A binder for this site on the PilZ domain-containing protein from Planctomyces sp. SH-PL14 had to meet a chemically mixed surface, on which a short strand and a loop bearing exposed apolar side chains adjoined a stretch rich in proline and arginine. The binder was a nanobody (VHH). Nothing was assayed: all structures and all effects on binding were predicted by a model.

Target sequence: MSLIPEPYPEGMLVLSRSVRESFVVDESIVFTVRRIGTIRATLVRTTADMPFGAEVEIHVDGLRDIGPGLRAVMFPSRPGRIRIGVVASPERHIRRLNPFERPVRPRPPSHDGTASP

Starting nanobody sequence: EVQLVESGGGLVQPGGSLRLSCAASGYTFSTYSHGWYRQAPGKGREFVAAITPRRRTNYADSVKGRFTISRDNSKNTVYLQMNSLRAEDTAVYYCAARPSFIRPEIYWGQGTQVTVSS

Here is the predicted structure of the unmutated complex.
């Protein structure tokens, strides 16, 4: 078993997330926390071309590949939360996606496919 | 409201074919991504196939080469052509719709049964 020691590796961003919360890379790859276990967690990676996504797994024991040029490790936190260490080259843009925030790039209008109130 | 209604399920022998349809209403069909999931008894829902507004497709490995997803924007309908069916394809098949890969909403149909049995 190997945990990433402090100080964290250069270029690692550590994000705290709960189940169903997300972070986005380059405004184009979204990772959503699906399950948080004791030593591993499941994220769903979605893109415009794979809109229903694929599961990727991260673990406390070290970095795992989660996407092109992206690696991540799990740090335990309080129940229902996870800290995710994400390693990528400096030009990659990584940020939390909160419930009230939209990506920078335009999306199809959300109201066209549903009845108005 | 968003509504998805599947049809075309039934009983078929191994090696046979079925074509599922999913009629959609209540949203701008051409801007949504669509997919098919399936659920065998006692198991969770399993991804089968998806198609984007630009008609890019992706498939579960277990169905590649046998199943084809397509869409007809003029009829607001998504199709799943299933060829070379096997017993393990037996499941309830659900149509799914999603406005974008960033938004959390996935809308589901009620399902259609496919049974592959000799």
């Amino acid at each position: 078993m190997s945990l990433i020691p402090e100080p964290y590796p250069e270029g690692m961003l550590v994000l705290s997330r709960s189940v169903r919360e997300s972070f986005v890379v380059d405004e184009s790859i979204v990772f959503t926390v699906r399950r948080i276990g004791t030593i591993r967690a499941t994220l769903v990676r979605t893109t415009a071309d794979m809109p229903f996504g694929a599961e990727v797994e991260i673990h406390v024991d070290g970095l795992r590949d989660i996407g092109p040029g992206l690696r991540a490790v799990m740090f335990p936190s309080r129940p229902g939360r996870i800290r995710i260490g994400v390693v990528a080259s400096p030009e990659r843009h990584i940020r939390r996606l909160n419930p009230f925030e939209r990506p920078v790039r335009p999306r199809p209008p959300s109201h066209d496919g549903t009845a108005s109130p | 409201e968003v509504q998805l209604v599947e049809s075309g399920g039934g009983l078929v022998q191994p090696g046979g074919s079925l074509r599922l349809s999913c009629a959609a209403s209540g949203y701008t069909f051409s801007t949504y991504s669509h997919g098919w999931y399936r659920q065998a008894p006692g198991k969770g829902r399993e991804f089968v196939a998806a198609i984007t507004p630009r008609r890019r497709t992706n498939y579960a490995d277990s169905v590649k080469g046998r199943f084809t997803i397509s869409r007809d924007n003029s009829k607001n309908t998504v199709y799943l052509q299933m060829n070379s069916l096997r017993a393990e394809d037996t499941a309830v098949y659900y149509c799914a719709a999603r406005p974008s890969f960033i938004r959390p909403e996935i809308y589901w149909g009620q399902g259609t049964q496919v049974t592959v049995s000799s």

Residues were numbered sequentially along each chain rather than by an antibody scheme, and all mutations were in the nanobody. In the starting complex, nanobody Tyr37, Phe47, Ala50, Ala96, Arg98 and Ile106 surrounded target Phe52, while Phe101 of CDR3 lay across target Ser28, Val30, Thr46 to Ala48 and Pro51. Each mutant was made from, and compared with, the best design so far, termed the working design.

The p.Pro99Leu mutant was predicted to bind less strongly than the working design. Pro99, in CDR3, had no stable contact with the target, and the mutant could not be placed reliably. Proline restricts the backbone, so it may have served to hold the loop in shape.

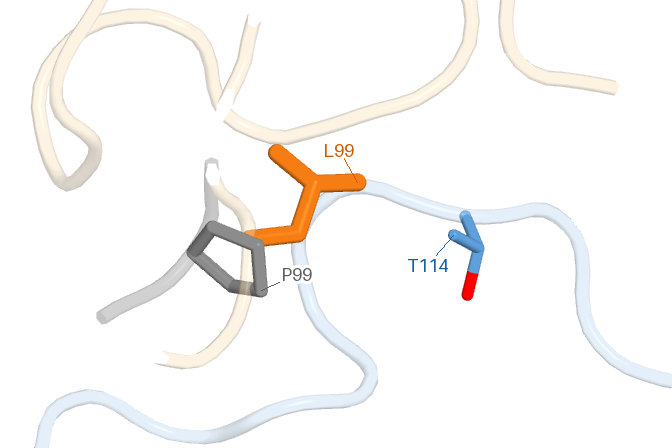
Close-up of p.Pro99Leu on the earlier pose with target Thr114, showing the old side chain in gray, the new one in orange and the target in blue. Throughout, dashed lines are the polar contacts of just the one model drawn; a bond that most other predictions lack is treated as absent in the text.

The p.His34Trp + p.Arg56Met mutant was modelled as associating less readily. In CDR1, His34 had only grazed target Phe52; in CDR2, Arg56 had formed a salt bridge with target Asp49, which methionine cannot make. No dependable binding geometry emerged, and the added bulk could not be separated from the lost charge.

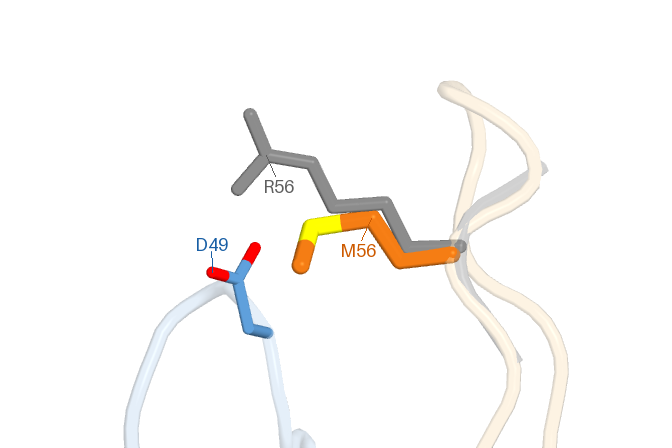
Close-up of p.Arg56Met on the earlier pose, with target Asp49.

For predicted binding, p.Gly35Glu was strongly detrimental. Gly35 of CDR1 lay just within reach of target Phe52. The mutant's placement was uncertain, but a charged side chain here would plausibly have intruded on the space for the aromatic ring.

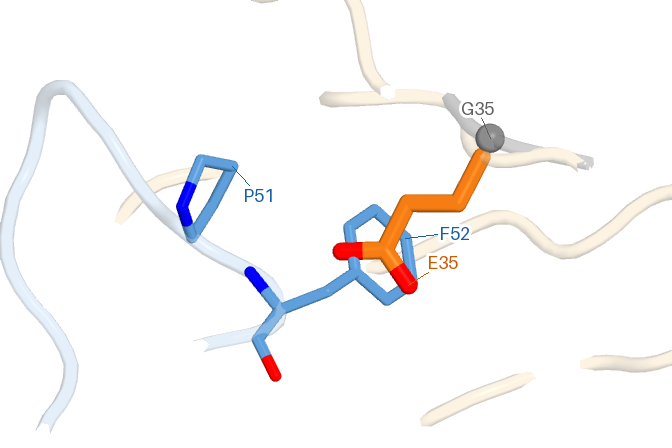
Close-up of p.Gly35Glu on the earlier pose, with target Pro51 and Phe52.

In the p.Tyr27Trp mutant, computed recognition of the target was poorer. Tyr27 of CDR1 had made no lasting contact, and the tryptophan mutant had no well-defined pose, so the contacts did not explain the loss.

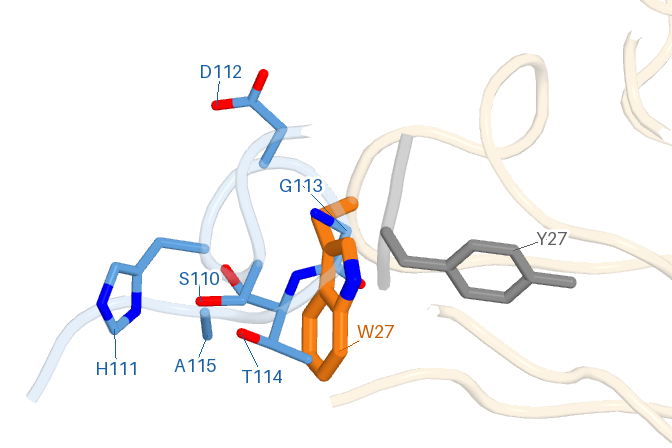
Close-up of p.Tyr27Trp on the earlier pose, with target Ser110 to Ala115.

The p.Gly26Tyr + p.Arg103Leu pair reduced predicted binding. Gly26 of CDR1 had not engaged the target, whereas Arg103 of CDR3 had sat near the like charge of target Arg102. Leucine removed that charge, yet the mutant could not be positioned with confidence, and either mutation might have been responsible.

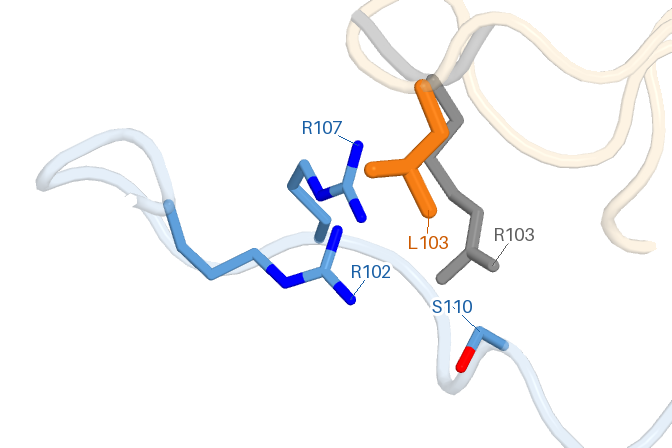
Close-up of p.Arg103Leu on the earlier pose, with target Arg102, Arg107 and Ser110.

The p.Tyr32Asp mutant was expected to bind far less strongly. Tyr32 of CDR1 had no persistent partner on the target, and the mutant's orientation was unresolved. The contacts offered no explanation, although the aromatic ring may have supported the nanobody's own loops.

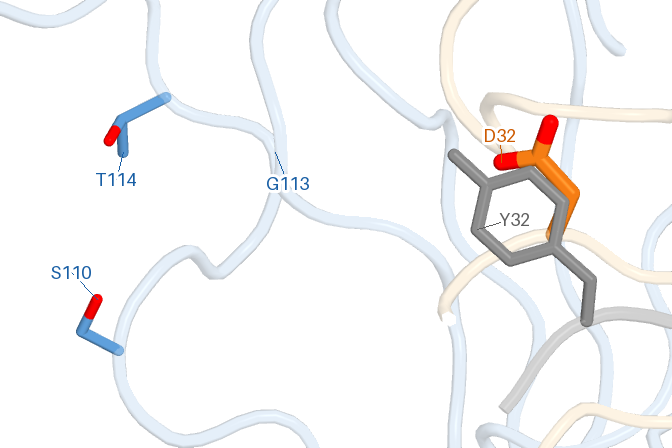
Close-up of p.Tyr32Asp, with target Ser110, Gly113 and Thr114.

The p.Arg98Tyr mutant associated far less readily in the model. Arg98 of CDR3 had hydrogen-bonded to the backbone of target Pro51 and rested against target Phe52. No reliable complex was obtained with tyrosine, whose rigid ring probably could not replace a flexible chain ending in a positively charged donor.

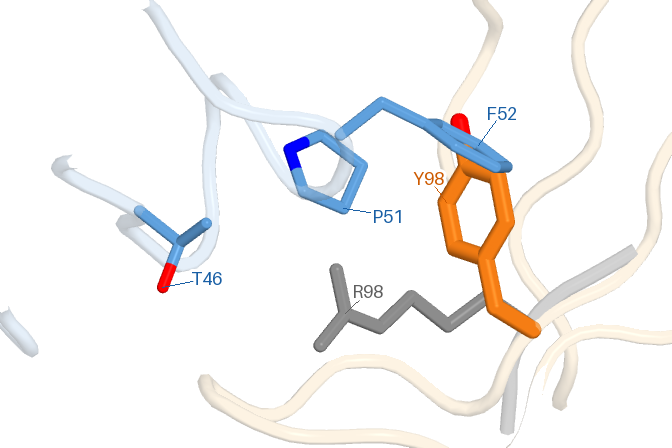
Close-up of p.Arg98Tyr on the earlier pose, with target Thr46, Pro51 and Phe52.

For predicted binding, p.Gly26Asp + p.Arg56Lys was about neutral. Asp26, like the glycine before it, found no regular partner, and Lys56 preserved both the close contact and the salt bridge with target Asp49, although the pose shifted. The starting sequence remained the working design.

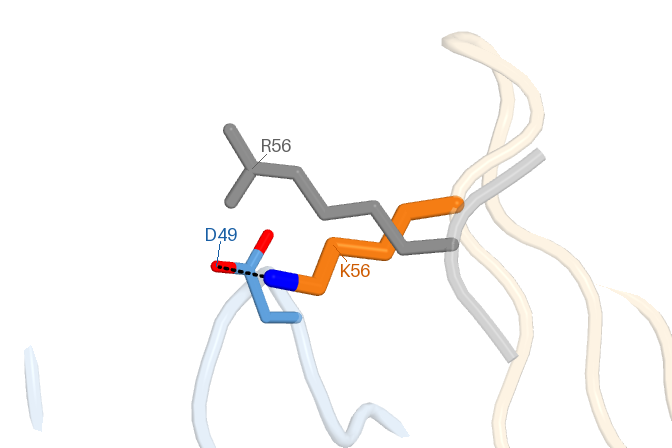
Close-up of p.Arg56Lys, with target Asp49.

In the p.Arg103Asp mutant, predicted recognition was better. Where the arginine had faced target Arg102, the aspartate formed a salt bridge with target Arg105. The pose shifted, and nanobody Glu105 gained a salt bridge with target Arg20. Reversing the charge apparently turned repulsion into attraction along this basic surface. The mutant became the working design.

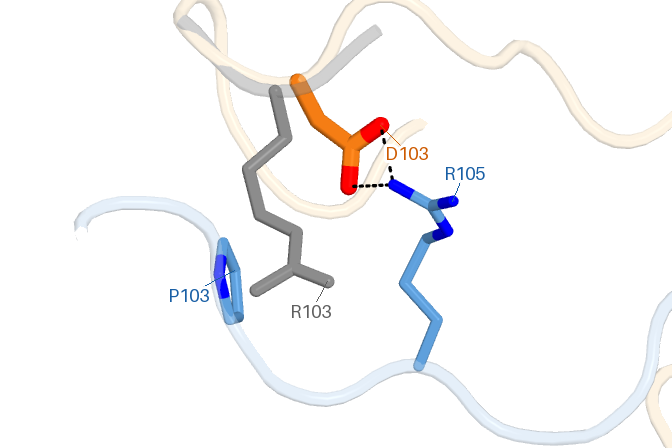
Close-up of p.Arg103Asp with target Pro103 and Arg105, the old binder overlaid on the new pose.

The p.Asp103Ala mutation reduced computed binding. The salt bridge with target Arg105 disappeared, the alanine merely brushed target Pro103, and the pose moved again. This suggested that the carboxylate itself contributed, beyond simply removing a positive charge, and Asp103 was retained.

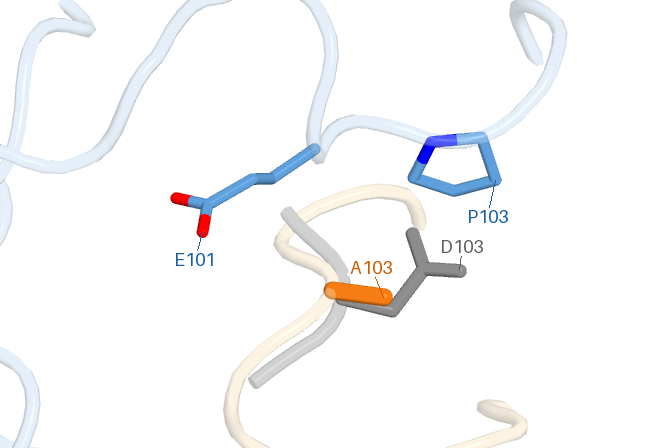
Close-up of p.Asp103Ala with target Glu101 and Pro103, the old binder overlaid on the new pose.

The p.Tyr32Trp + p.Glu105Asp mutant was predicted to bind more strongly. Tyr32 had by now come into marginal contact with target Pro106, and the larger indole lay against it, a pairing that aromatic rings and prolines often favor. In CDR3, Glu105 had formed a salt bridge with target Arg20 and leaned on target Arg105, whereas the shorter Asp105 formed salt bridges with both. Neither mutation was tested alone, so the credit could not be divided, and both entered the working design.

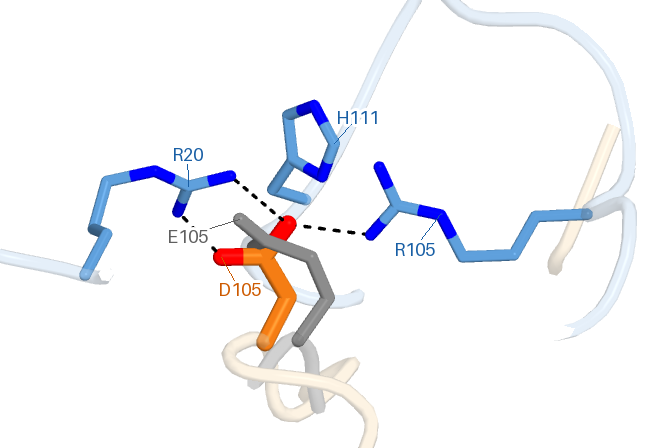
Close-up of p.Glu105Asp, with target Arg20, Arg105 and His111.

The p.Arg98Lys mutant was modelled as associating far more readily. Lysine kept the arginine's hydrogen bond to the backbone of target Pro51 and its contact with target Phe52, so the local contacts did not account for the gain. Elsewhere, nanobody Glu1 and Val2 acquired hydrogen bonds to the backbone of target Ser110 and Arg107, respectively, and Asp105 settled against target Arg105. Nanobody Ser100 lost its contact with target Pro103, and Ile102 its backbone hydrogen bond to target Arg102. The slimmer lysine may have fitted better beside target Phe52 and let the interface readjust. It was carried into the working design.

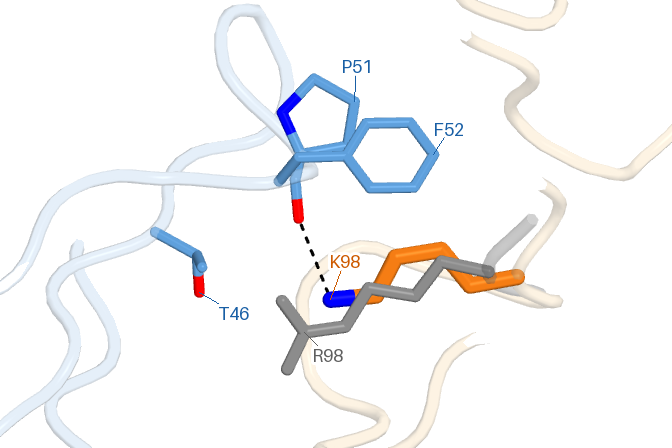
Close-up of p.Arg98Lys, with target Thr46, Pro51 and Phe52.

For expected binding, p.Asp105Pro was severely detrimental. Asp105 had paired with target Arg20 and Arg105, and the proline mutant could not be located on the target with any certainty. Proline removed the charge and may also have distorted the CDR3 backbone.

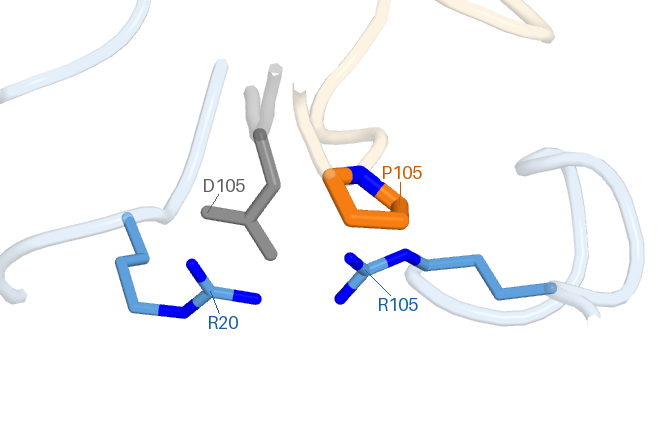
Close-up of p.Asp105Pro on the earlier pose, with target Arg20 and Arg105.

In the p.Phe101Ala mutant, modelled recognition was poorer. The CDR3 phenylalanine had covered target Val30, Thr46, Thr47, Ala48 and Pro51. Alanine kept the backbone hydrogen bond to target Thr46 but otherwise reached only Thr47 and Pro51, probably leaving much of this largely apolar patch uncovered.

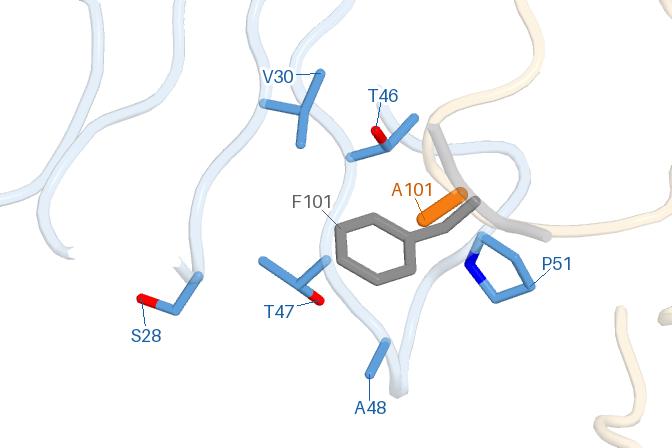
Close-up of p.Phe101Ala, with target Ser28, Val30, Thr46 to Ala48 and Pro51.

The p.Asp105Ile mutation reduced predicted binding. Isoleucine still lay against target Arg105, but the salt bridges to that residue and to target Arg20 were gone. Apolar contact seemed an inadequate substitute for charge pairing, and the greater loss with proline was consistent with an additional backbone penalty.

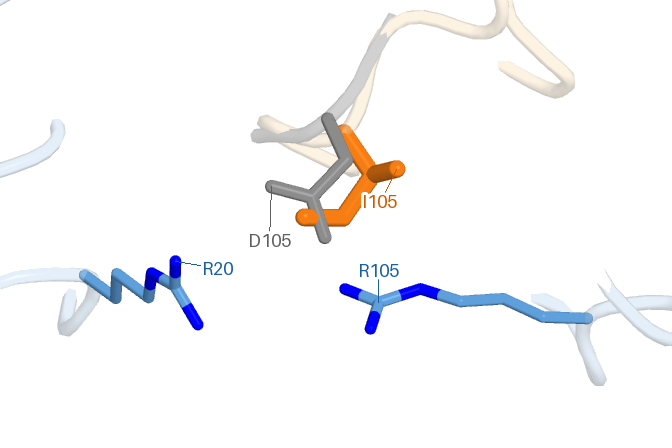
Close-up of p.Asp105Ile, with target Arg20 and Arg105.

The p.Arg56Ser mutant was computed to bind about as strongly as the working design. Serine hardly reached target Asp49, so the salt bridge was lost, as was the hydrogen bond from nanobody Glu1 to the backbone of target Ser110. Neither appeared essential in this background, and the tolerance hinted that the earlier p.His34Trp + p.Arg56Met loss had not arisen from the missing charge alone. Arg56 was kept.

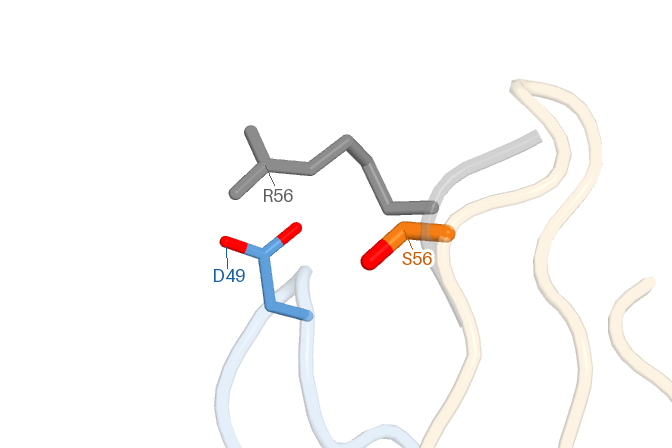
Close-up of p.Arg56Ser, with target Asp49.

The p.Phe101Asn mutant associated less readily in the prediction. Like alanine, asparagine retained the backbone hydrogen bond to target Thr46 and the contacts with target Thr47 and Pro51, but gave up the phenylalanine's wider coverage, including target Val30 and Ala48. A mid-sized polar group apparently could not stand in for the ring.

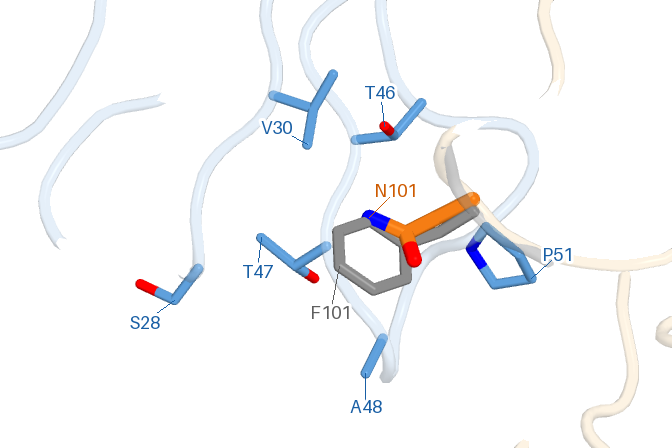
Close-up of p.Phe101Asn, with target Ser28, Val30, Thr46 to Ala48 and Pro51.

For predicted binding, p.Ser33Leu + p.Ala97Leu was markedly detrimental. Ser33 of CDR1 had rested on target Pro51, whereas Leu33 met target Phe52 instead; residue 97 of CDR3 only skimmed that ring before and after. The pose shifted, nanobody Thr52 and Asn58 lost their contacts with target Pro51 and Met50, respectively, and Glu1 lost its hydrogen bond to the backbone of target Ser110. The added bulk probably displaced the target loop, although neither leucine could be singled out.

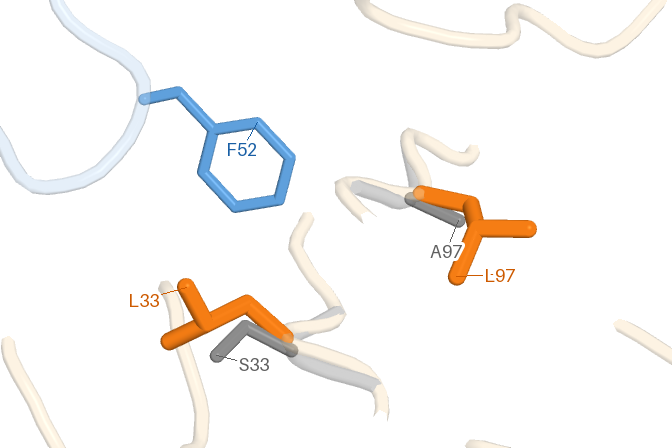
Close-up of p.Ser33Leu + p.Ala97Leu with target Phe52, the old binder overlaid on the new pose.

The best design overall carried p.Tyr32Trp + p.Arg98Lys + p.Arg103Asp + p.Glu105Asp. It was predicted to bind far better than the starting nanobody, and its interface was modelled with confidence.

Final nanobody sequence: EVQLVESGGGLVQPGGSLRLSCAASGYTFSTWSHGWYRQAPGKGREFVAAITPRRRTNYADSVKGRFTISRDNSKNTVYLQMNSLRAEDTAVYYCAAKPSFIDPDIYWGQGTQVTVSS

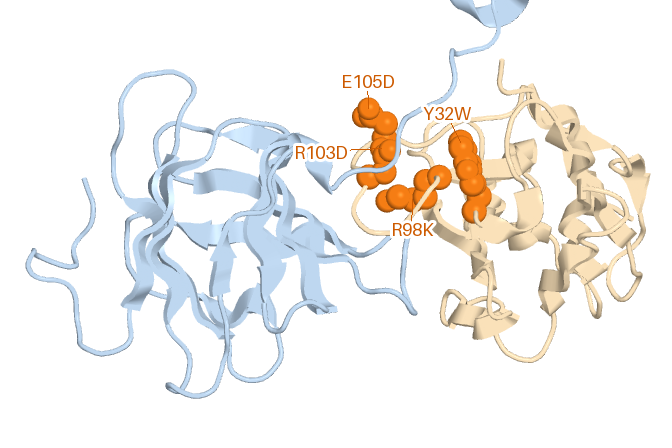
The whole final complex, with the target in pale blue, the nanobody in pale orange and the side chains that differ from the start as orange spheres.

Taken together, the predictions favored a binder that enclosed target Phe52 without crowding it, using Tyr37, Phe47, Ala50, Ala96 and Ile106, with Gly35 left small and Lys98 hydrogen-bonding to the backbone of target Pro51. They favored a large apolar ring at nanobody position 101 over target Val30 and Thr46 to Ala48, and carboxylates at positions 103 and 105 facing target Arg105 and Arg20. Tryptophan at position 32 against target Pro106 was supported only jointly with Asp105, while the salt bridge from position 56 to target Asp49 appeared dispensable. The predictions disfavored a positive charge at nanobody position 103, loss of either carboxylate, a small or polar residue at 101, tyrosine at 98, an acid at 32 or 35, leucines at 33 and 97 together, and the replacement of Tyr27 by tryptophan or Pro99 by leucine.